# Fitting a helical minibinder to DNA polymerase III subunit chi

The target is DNA polymerase III subunit chi from Malikia, and the site poses a problem of mixed chemistry. Aromatic side chains sit among charged residues and exposed loop backbone, so a binder has to cover greasy surface without stranding the polar groups beside it.

Target sequence: MSLQPEVAFHFNVPDPLRYLLRLLRKVRQAGMSALVCVPPDLAHELDQALWTFAPEDFMAHARWDADDAVRAHSPILIADQAVAWPGAEVLVNVLPLPELPPAYAGYRKVVEIVGLDQPGRDAARLRWRAYTAQGHGIKRHDAAAAA

Starting binder, 94 residues: QDKKLERRFDKGFKSLERTVLEAVEKESGSGESLAELLKKYAKYFLADFEPFIKQQILQQGYSEKKQEKLLKKYMKLAKKRLAAFVKRIAKELQ

A model of the two together, with the target as the first chain:
């Protein structure tokens, strides 16, 4: 018997970097590990910002291309491509790819972040359909309505 | 300001302690002793603490020479405090 992840989509995110920082802080406050899959420019920005975003909160993290020992110990891994991290609890996906993230069903939670750009929205619609076809109930969060 | 940096260090260090404990808890039952796990994760996360505190120092606008002094100071302090933390926790949970 396999467990199904909780799948959530966050739509209309105008500032993915700031949204990710807040999300990851909550993930870490809950004591969970996360793999964050994002485009290369955002990966660089996130890596830098995690050291400064919450100046009183040490947000340990590493890049996916770090040595194996570093990756094994980090509570947050940042990847700039579609990869899988066995044993991580949360997958946060920002990659604008039409395919579902690799091994997505092995996470406790899958968080899809969808910005305002049309290509990202189009890819997200395809992923939404694929999750639904796999039998997942999807939680919706409209970032514009919450702002 | 030196007091702003000191407060950030103190609070960030508490966050480092929680991070170490969390990692130890998740790996408990692996066959390694509590003391071994504490030392392992203290060493690992102390290394990660350096870029964190370096960024806090950089945000204060000190001269480059003062930045080097402060980084050495706070990393030495973090290492000392973390060693004491590891020793205390290992004793308390035996």
């Amino acid at each position: 018997m396999s467990l199904q992840p909780e799948v959530a989509f966050h739509f209309n995110v105008p500032d993915p970097l700031r949204y990710l920082l807040r999300l990851l802080r909550k993930v870490r406050q809950a004591g969970m590990s996360a793999l964050v899959c994002v485009p290369p420019d955002l990966a660089h920005e996130l890596d830098q910002a995690l050291w400064t975003f919450a100046p009183e909160d040490f947000m340990a993290h590493a890049r996916w291309d770090a040595d194996d020992a570093v990756r094994a110990h980090s509570p947050i891994l940042i990847a700039d491509q579609a990869v899988a991290w066995p044993g991580a609890e949360v997958l946060v996906n920002v990659l604008p790819l039409p395919e579902l993230p690799p091994a997505y069903a092995g996470y406790r939670k899958v968080v899809e972040i969808v910005g305002l750009d049309q290509p990202g929205r189009d890819a997200a619609r395809l992923r939404w359909r694929a999750y639904t076809a796999q039998g997942h109930g999807i939680k919706r969060h409209d970032a514009a309505a919450a702002a | 300001q030196d007091k702003k940096l000191e407060r950030r260090f103190d609070k960030g260090f508490k966050s480092l302690e929680r991070t170490v404990l969390e990692a130890v808890e998740k790996e408990s039952g692996s066959g390694e002793s509590l003391a071994e796990l504490l030392k392992k994760y203290a060493k690992y996360f102390l290394a990660d603490f350096e870029p964190f505190i370096k960024q806090q120092i950089l945000q204060q606008g000190y001269s480059e020479k003062k930045q080097e002094k402060l980084l050495k100071k706070y990393m030495k302090l973090a290492k000392k405090r973390l060693a004491a933390f590891v020793k205390r926790i290992a004793k308390e949970l035996q």

All structures and binding outcomes here are computed predictions, not measurements. Each candidate modifies the best design so far, called the template, and is compared with it.

## 1. Y44→I and F45→L

On binder helix 2, Y44 touches target H73, while F45 covers target F58, A60, H73 and P75. Our model suggests that the pair hinders recognition of the target. I44 still meets H73, but L45 only grazes the patch, and helix 1 contacts shift. Lost aromatic surface may be responsible, though neither substitution is isolated.

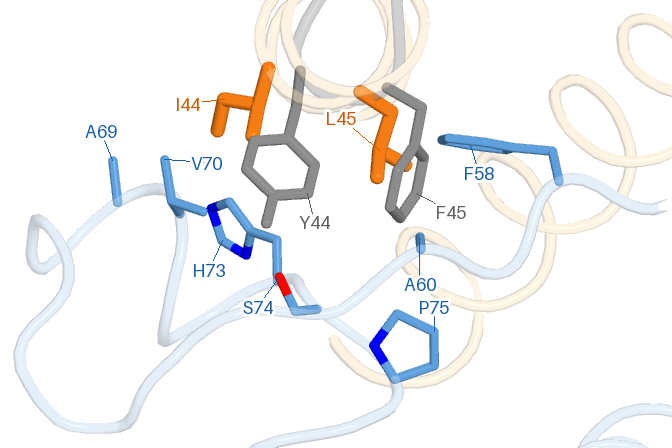
Y44→I and F45→L near target F58, A60, H73 and P75, with old side chains gray, new ones orange and target residues blue. In every panel, a dashed line is a polar contact in that particular model; only those that persist from model to model count as bonds in the text.

## 2. K26→L

K26, on binder helix 1, hydrogen-bonds to the target's G31 backbone and forms a salt bridge with its E89. Predicted binding goes down sharply with K26→L. No reliable docking emerges, plausibly because leucine can supply neither polar interaction.

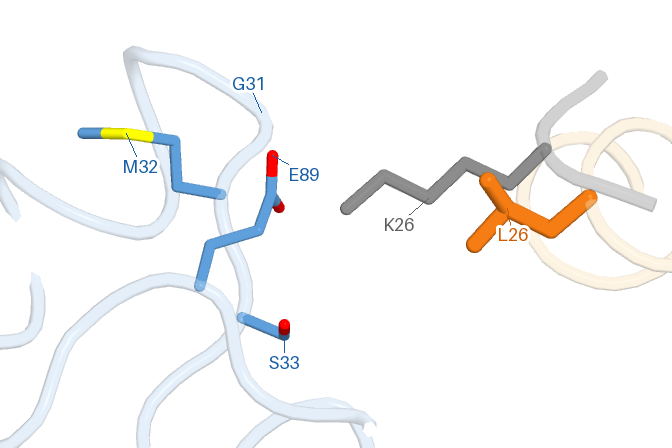
K26→L near target G31 and E89.

## 3. Y44→S

This time the binder's Y44, which rests on target H73, changes alone. For the Y44→S variant, the predicted strength of binding shrinks. Serine makes no lasting target contact and is probably too short to cover the histidine.

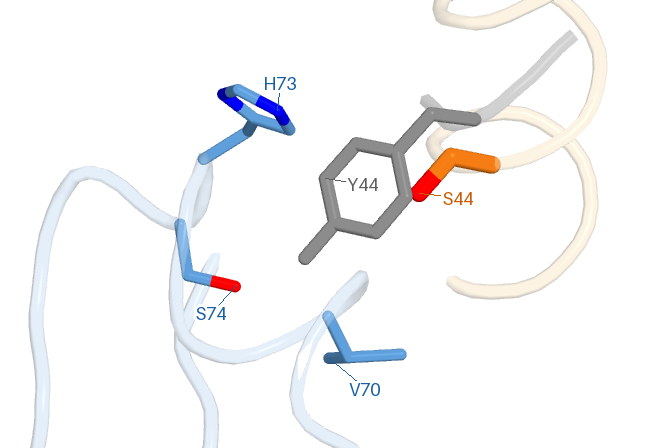
Y44→S near target V70 and H73.

## 4. F52→I

F52, on binder helix 2, lies against target W51, P55, D57 and F58. Carrying F52→I, the binder is predicted to bind far worse than the template. The model cannot place it with confidence, suggesting that a branched aliphatic group is a poor replacement for a flat ring here.

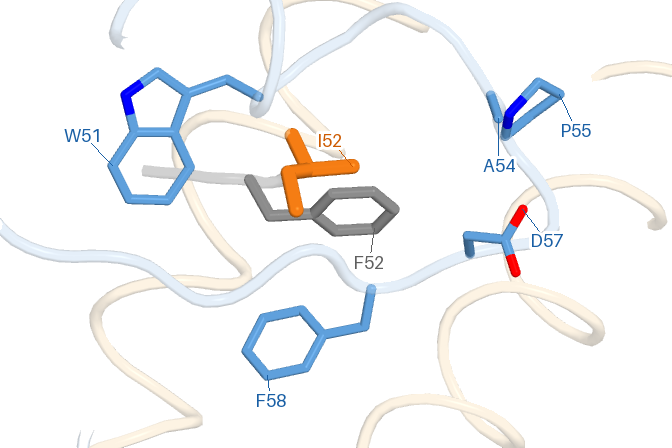
F52→I near target W51, P55, D57 and F58.

## 5. Y41→F

The binder's Y41, on helix 2, also touches target H73. The binder bearing Y41→F is predicted to perform like the template. Phenylalanine keeps that contact, so the hydroxyl looks dispensable, although binder Y44 loses H73 and binder E22 and K26 lose target G31.

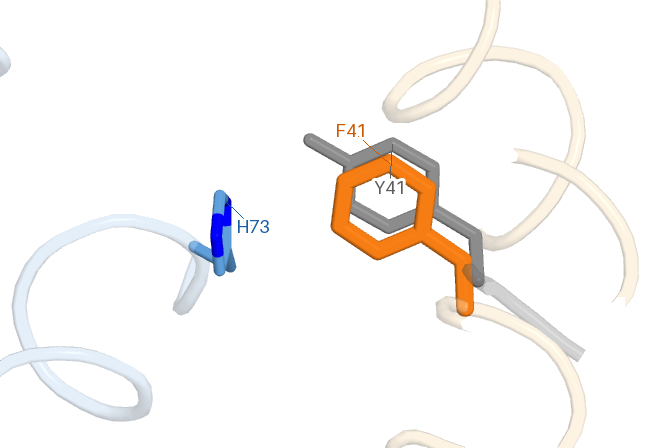
Y41→F beside target H73.

## 6. K26→W

Tryptophan replaces the binder lysine that engages target G31 and E89. Our model suggests that K26→W severely hinders recognition. As with leucine, no dependable pose appears. Both replacements remove the positive charge, the likeliest common cause.

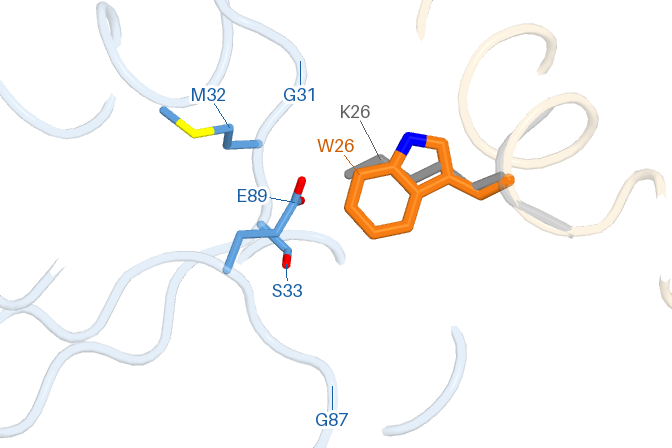
K26→W laid onto the earlier design's pose, near target G31 and E89.

## 7. K11→L

K11, on binder helix 1, leans against target E56. With K11→L, predicted binding stays put. Leucine preserves the contact, which apparently needs no charge. Losses elsewhere, including the salt bridge from binder R7 to E56, carry no evident cost.

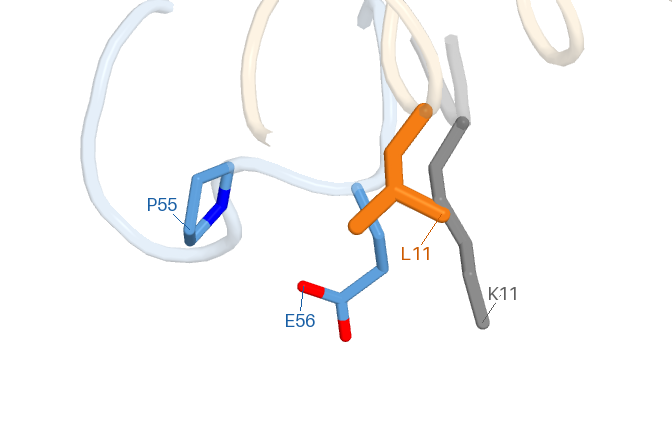
K11→L near target P55 and E56.

## 8. D48→E

D48, on binder helix 2, holds a carboxylate against target F58. For the D48→E variant, the predicted strength of binding persists. Glutamate retains F58 and adds hydrogen bonds to target S74 and the H61 backbone. These may only repay the cost of stripping water from the acid.

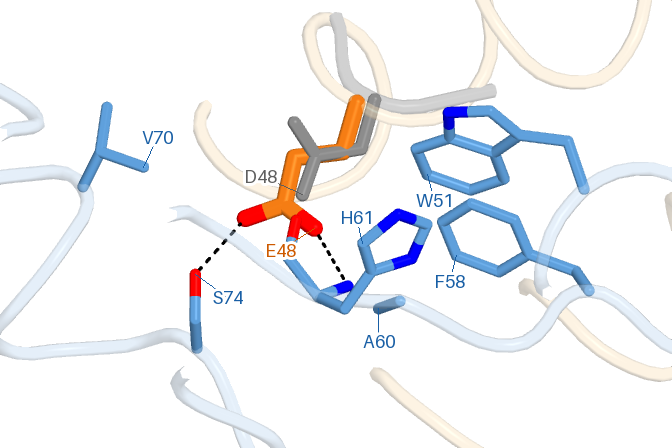
D48→E near target F58, H61 and S74.

## 9. L16→V

The binder's L16 reaches target F58 from helix 1. Carrying L16→V, the binder is expected to bind much more weakly than the template. No convincing complex forms in the model. Valine is shorter and less comfortable in a helix, so either reach or helix stability could suffer.

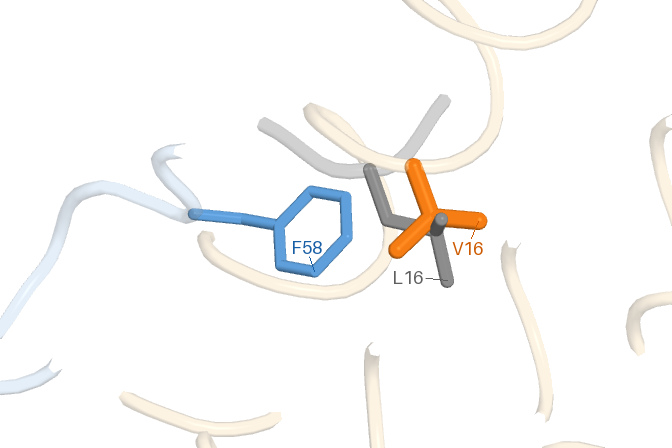
L16→V beside target F58.

## 10. K11→R

Arginine replaces the binder lysine resting on target E56. The binder bearing K11→R performs like the template in the prediction. It keeps the contact and adds a salt bridge to E56, perhaps too exposed to water to contribute much.

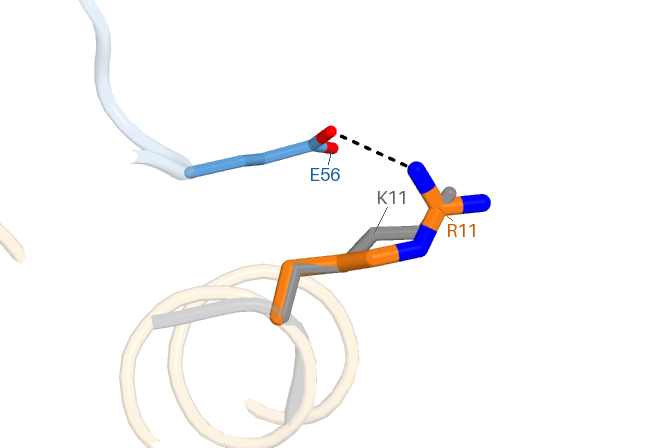
K11→R beside target E56.

## 11. F52→Y

This substitution adds a hydroxyl to the binder ring lying against target W51, P55, D57 and F58. Our model suggests that F52→Y enhances recognition, and it becomes the template. Tyrosine stays against W51 and F58 and hydrogen-bonds to the P55 backbone. It probably benefits from satisfying a loop backbone group while preserving aromatic packing.

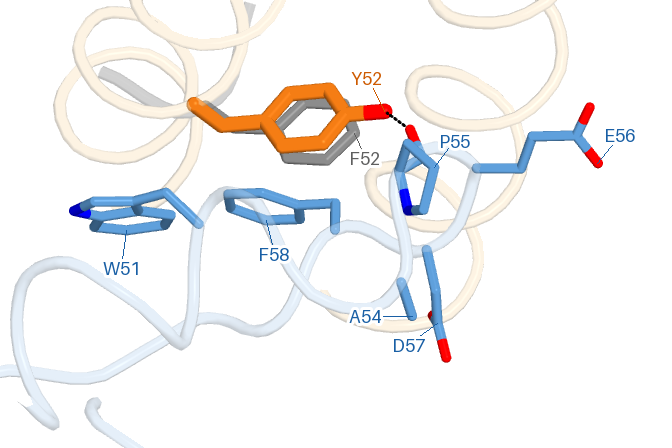
F52→Y near target W51, P55 and F58.

## 12. E36→R and F45→L

On binder helix 2, E36 has no lasting target contact, while F45 covers target F58, A60, H73 and P75. Predicted binding goes up with this pair, and both substitutions carry forward. R36 also makes no steady contact and L45 merely brushes the patch. Binder K40 gains target H73, while binder T19 loses F58. These contacts do not explain the gain, and neither substitution can claim it alone.

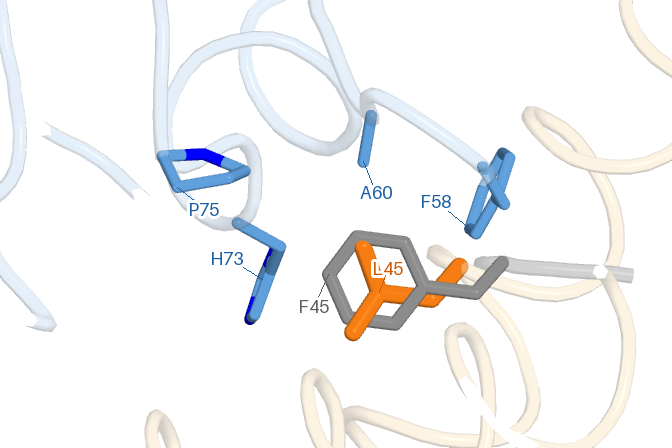
F45→L near target F58, A60, H73 and P75.

## 13. D48→L

The binder's D48 still presents an acid to target F58. For the D48→L variant, the predicted strength of binding grows, making it the new template. Leucine contacts target F58, H61 and V70. This largely nonpolar spot likely suits a hydrocarbon better than either aspartate or glutamate.

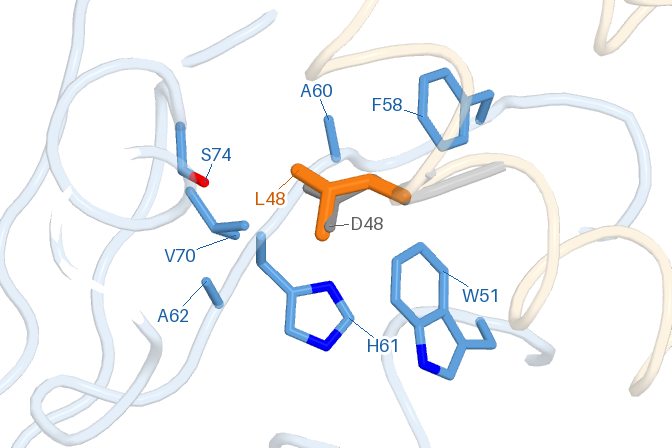
D48→L near target F58, H61 and V70.

## 14. Y41→A and Y44→V

Both binder tyrosines touch target H73, and Y44 now reaches target A69 too. Carrying Y41→A and Y44→V, the binder is predicted to bind like the template, which is retained. Both smaller residues still meet H73, and V44 also contacts A69 and V70, while binder L48 loses H61 and V70. Gains and losses may cancel, but the rings evidently are not essential in this background.

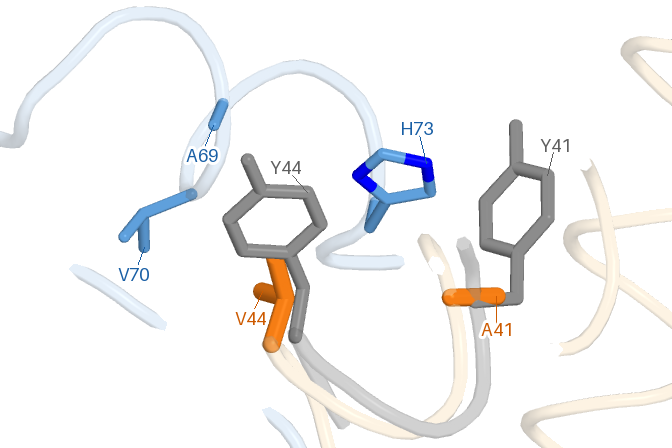
Y41→A and Y44→V near target A69, V70 and H73.

## 15. L48→W

The binder's L48 nestles against target F58, H61 and V70. The binder bearing L48→W is predicted to underperform the template by a wide margin. Its placement becomes uncertain, probably because the indole is too bulky for a space that accepts leucine and both acids.

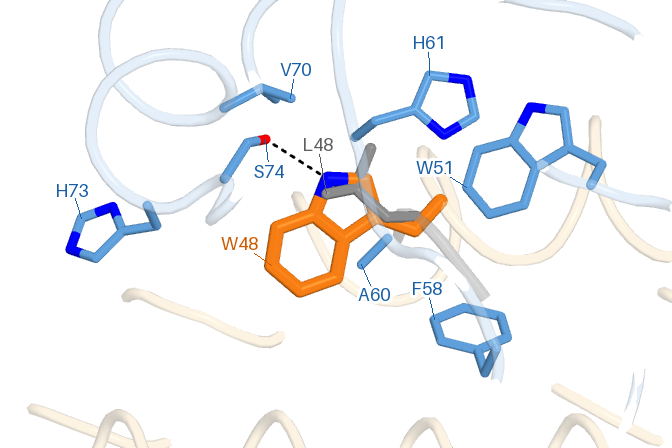
L48→W near target F58, H61 and V70.

## 16. R8→I

R8, on binder helix 1, touches target P55. Our model suggests that R8→I does not affect recognition. Isoleucine maintains the contact, so the proline seems to need only some hydrocarbon surface nearby.

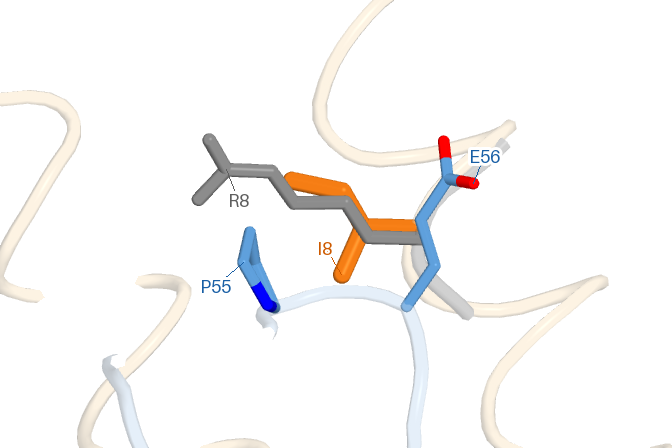
R8→I near target P55 and E56.

## 17. Y52→L

The binder's Y52 contacts target W51, D57 and F58 and hydrogen-bonds to the P55 backbone. With Y52→L, predicted binding goes down steeply. Leucine still touches W51, P55 and F58, but cannot make that bond. Since phenylalanine also did far better than isoleucine, the ring itself probably matters as well as the hydroxyl.

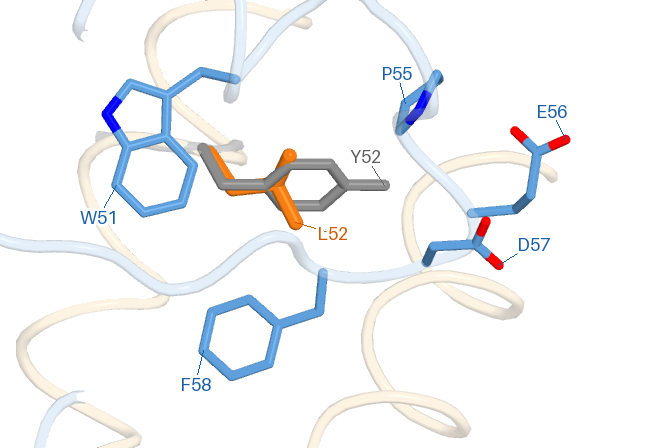
Y52→L near target W51, P55 and F58.

## 18. Y44→R and Q59→E

On binder helix 2, Y44 touches target A69 and H73, and Q59 touches target T52. For this double variant, the predicted strength of binding shrinks greatly. R44 loses A69 but both touches and hydrogen-bonds to H73, and E59 keeps T52. Burying new charges could be costly, but the contacts reveal no clear cause and the two effects cannot be separated.

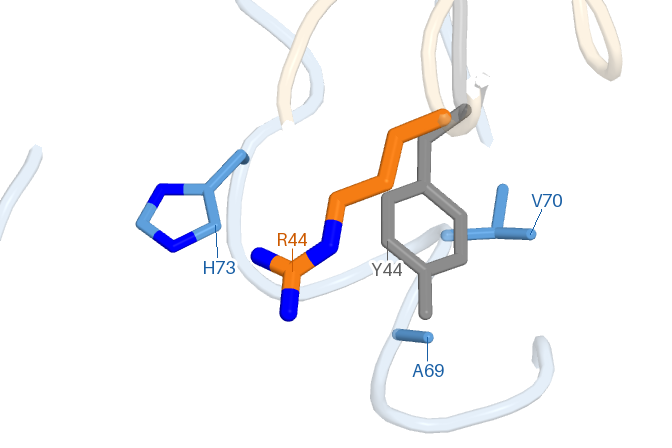
Y44→R near target A69, V70 and H73.

## What the target asks of a binder

The best design is candidate 13, combining E36→R, F45→L, D48→L and F52→Y. It is predicted to bind far better than the starting design, with a confidently modelled interface.

Final sequence: QDKKLERRFDKGFKSLERTVLEAVEKESGSGESLARLLKKYAKYLLALFEPYIKQQILQQGYSEKKQEKLLKKYMKLAKKRLAAFVKRIAKELQ

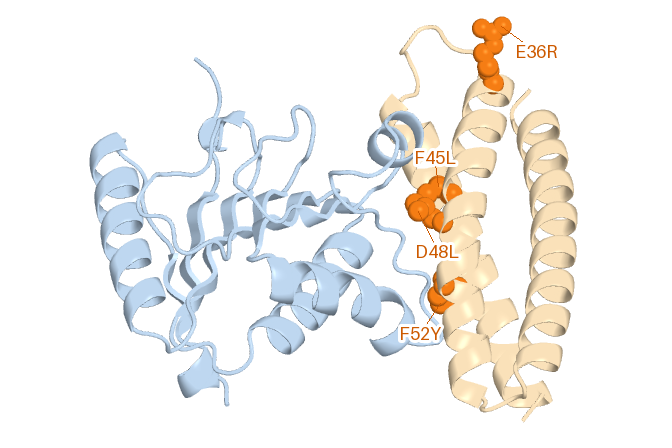
The final complex, with the target pale blue, the binder pale orange and side chains that differ from the start as orange spheres.

The predictions favor a nonpolar core around target F58 and W51. On the binder, that means leucine at 16, a medium-sized hydrophobe such as leucine at 48, and an aromatic ring at 52, preferably tyrosine to reach the target's P55 backbone. At the rim, they favor keeping binder K26 opposite target G31 and E89.

Binder positions 8, 11 and 41 look tolerant, and extra polar contacts from 11 or 48 bring no predicted gain. Position 44 appears to prefer some nonpolar bulk against target H73, while R36 and L45 are supported only as a pair.

The predictions argue against valine at binder position 16, hydrophobes at 26, serine at 44, tryptophan at 48, aliphatic side chains at 52, and the combination of R44 with E59.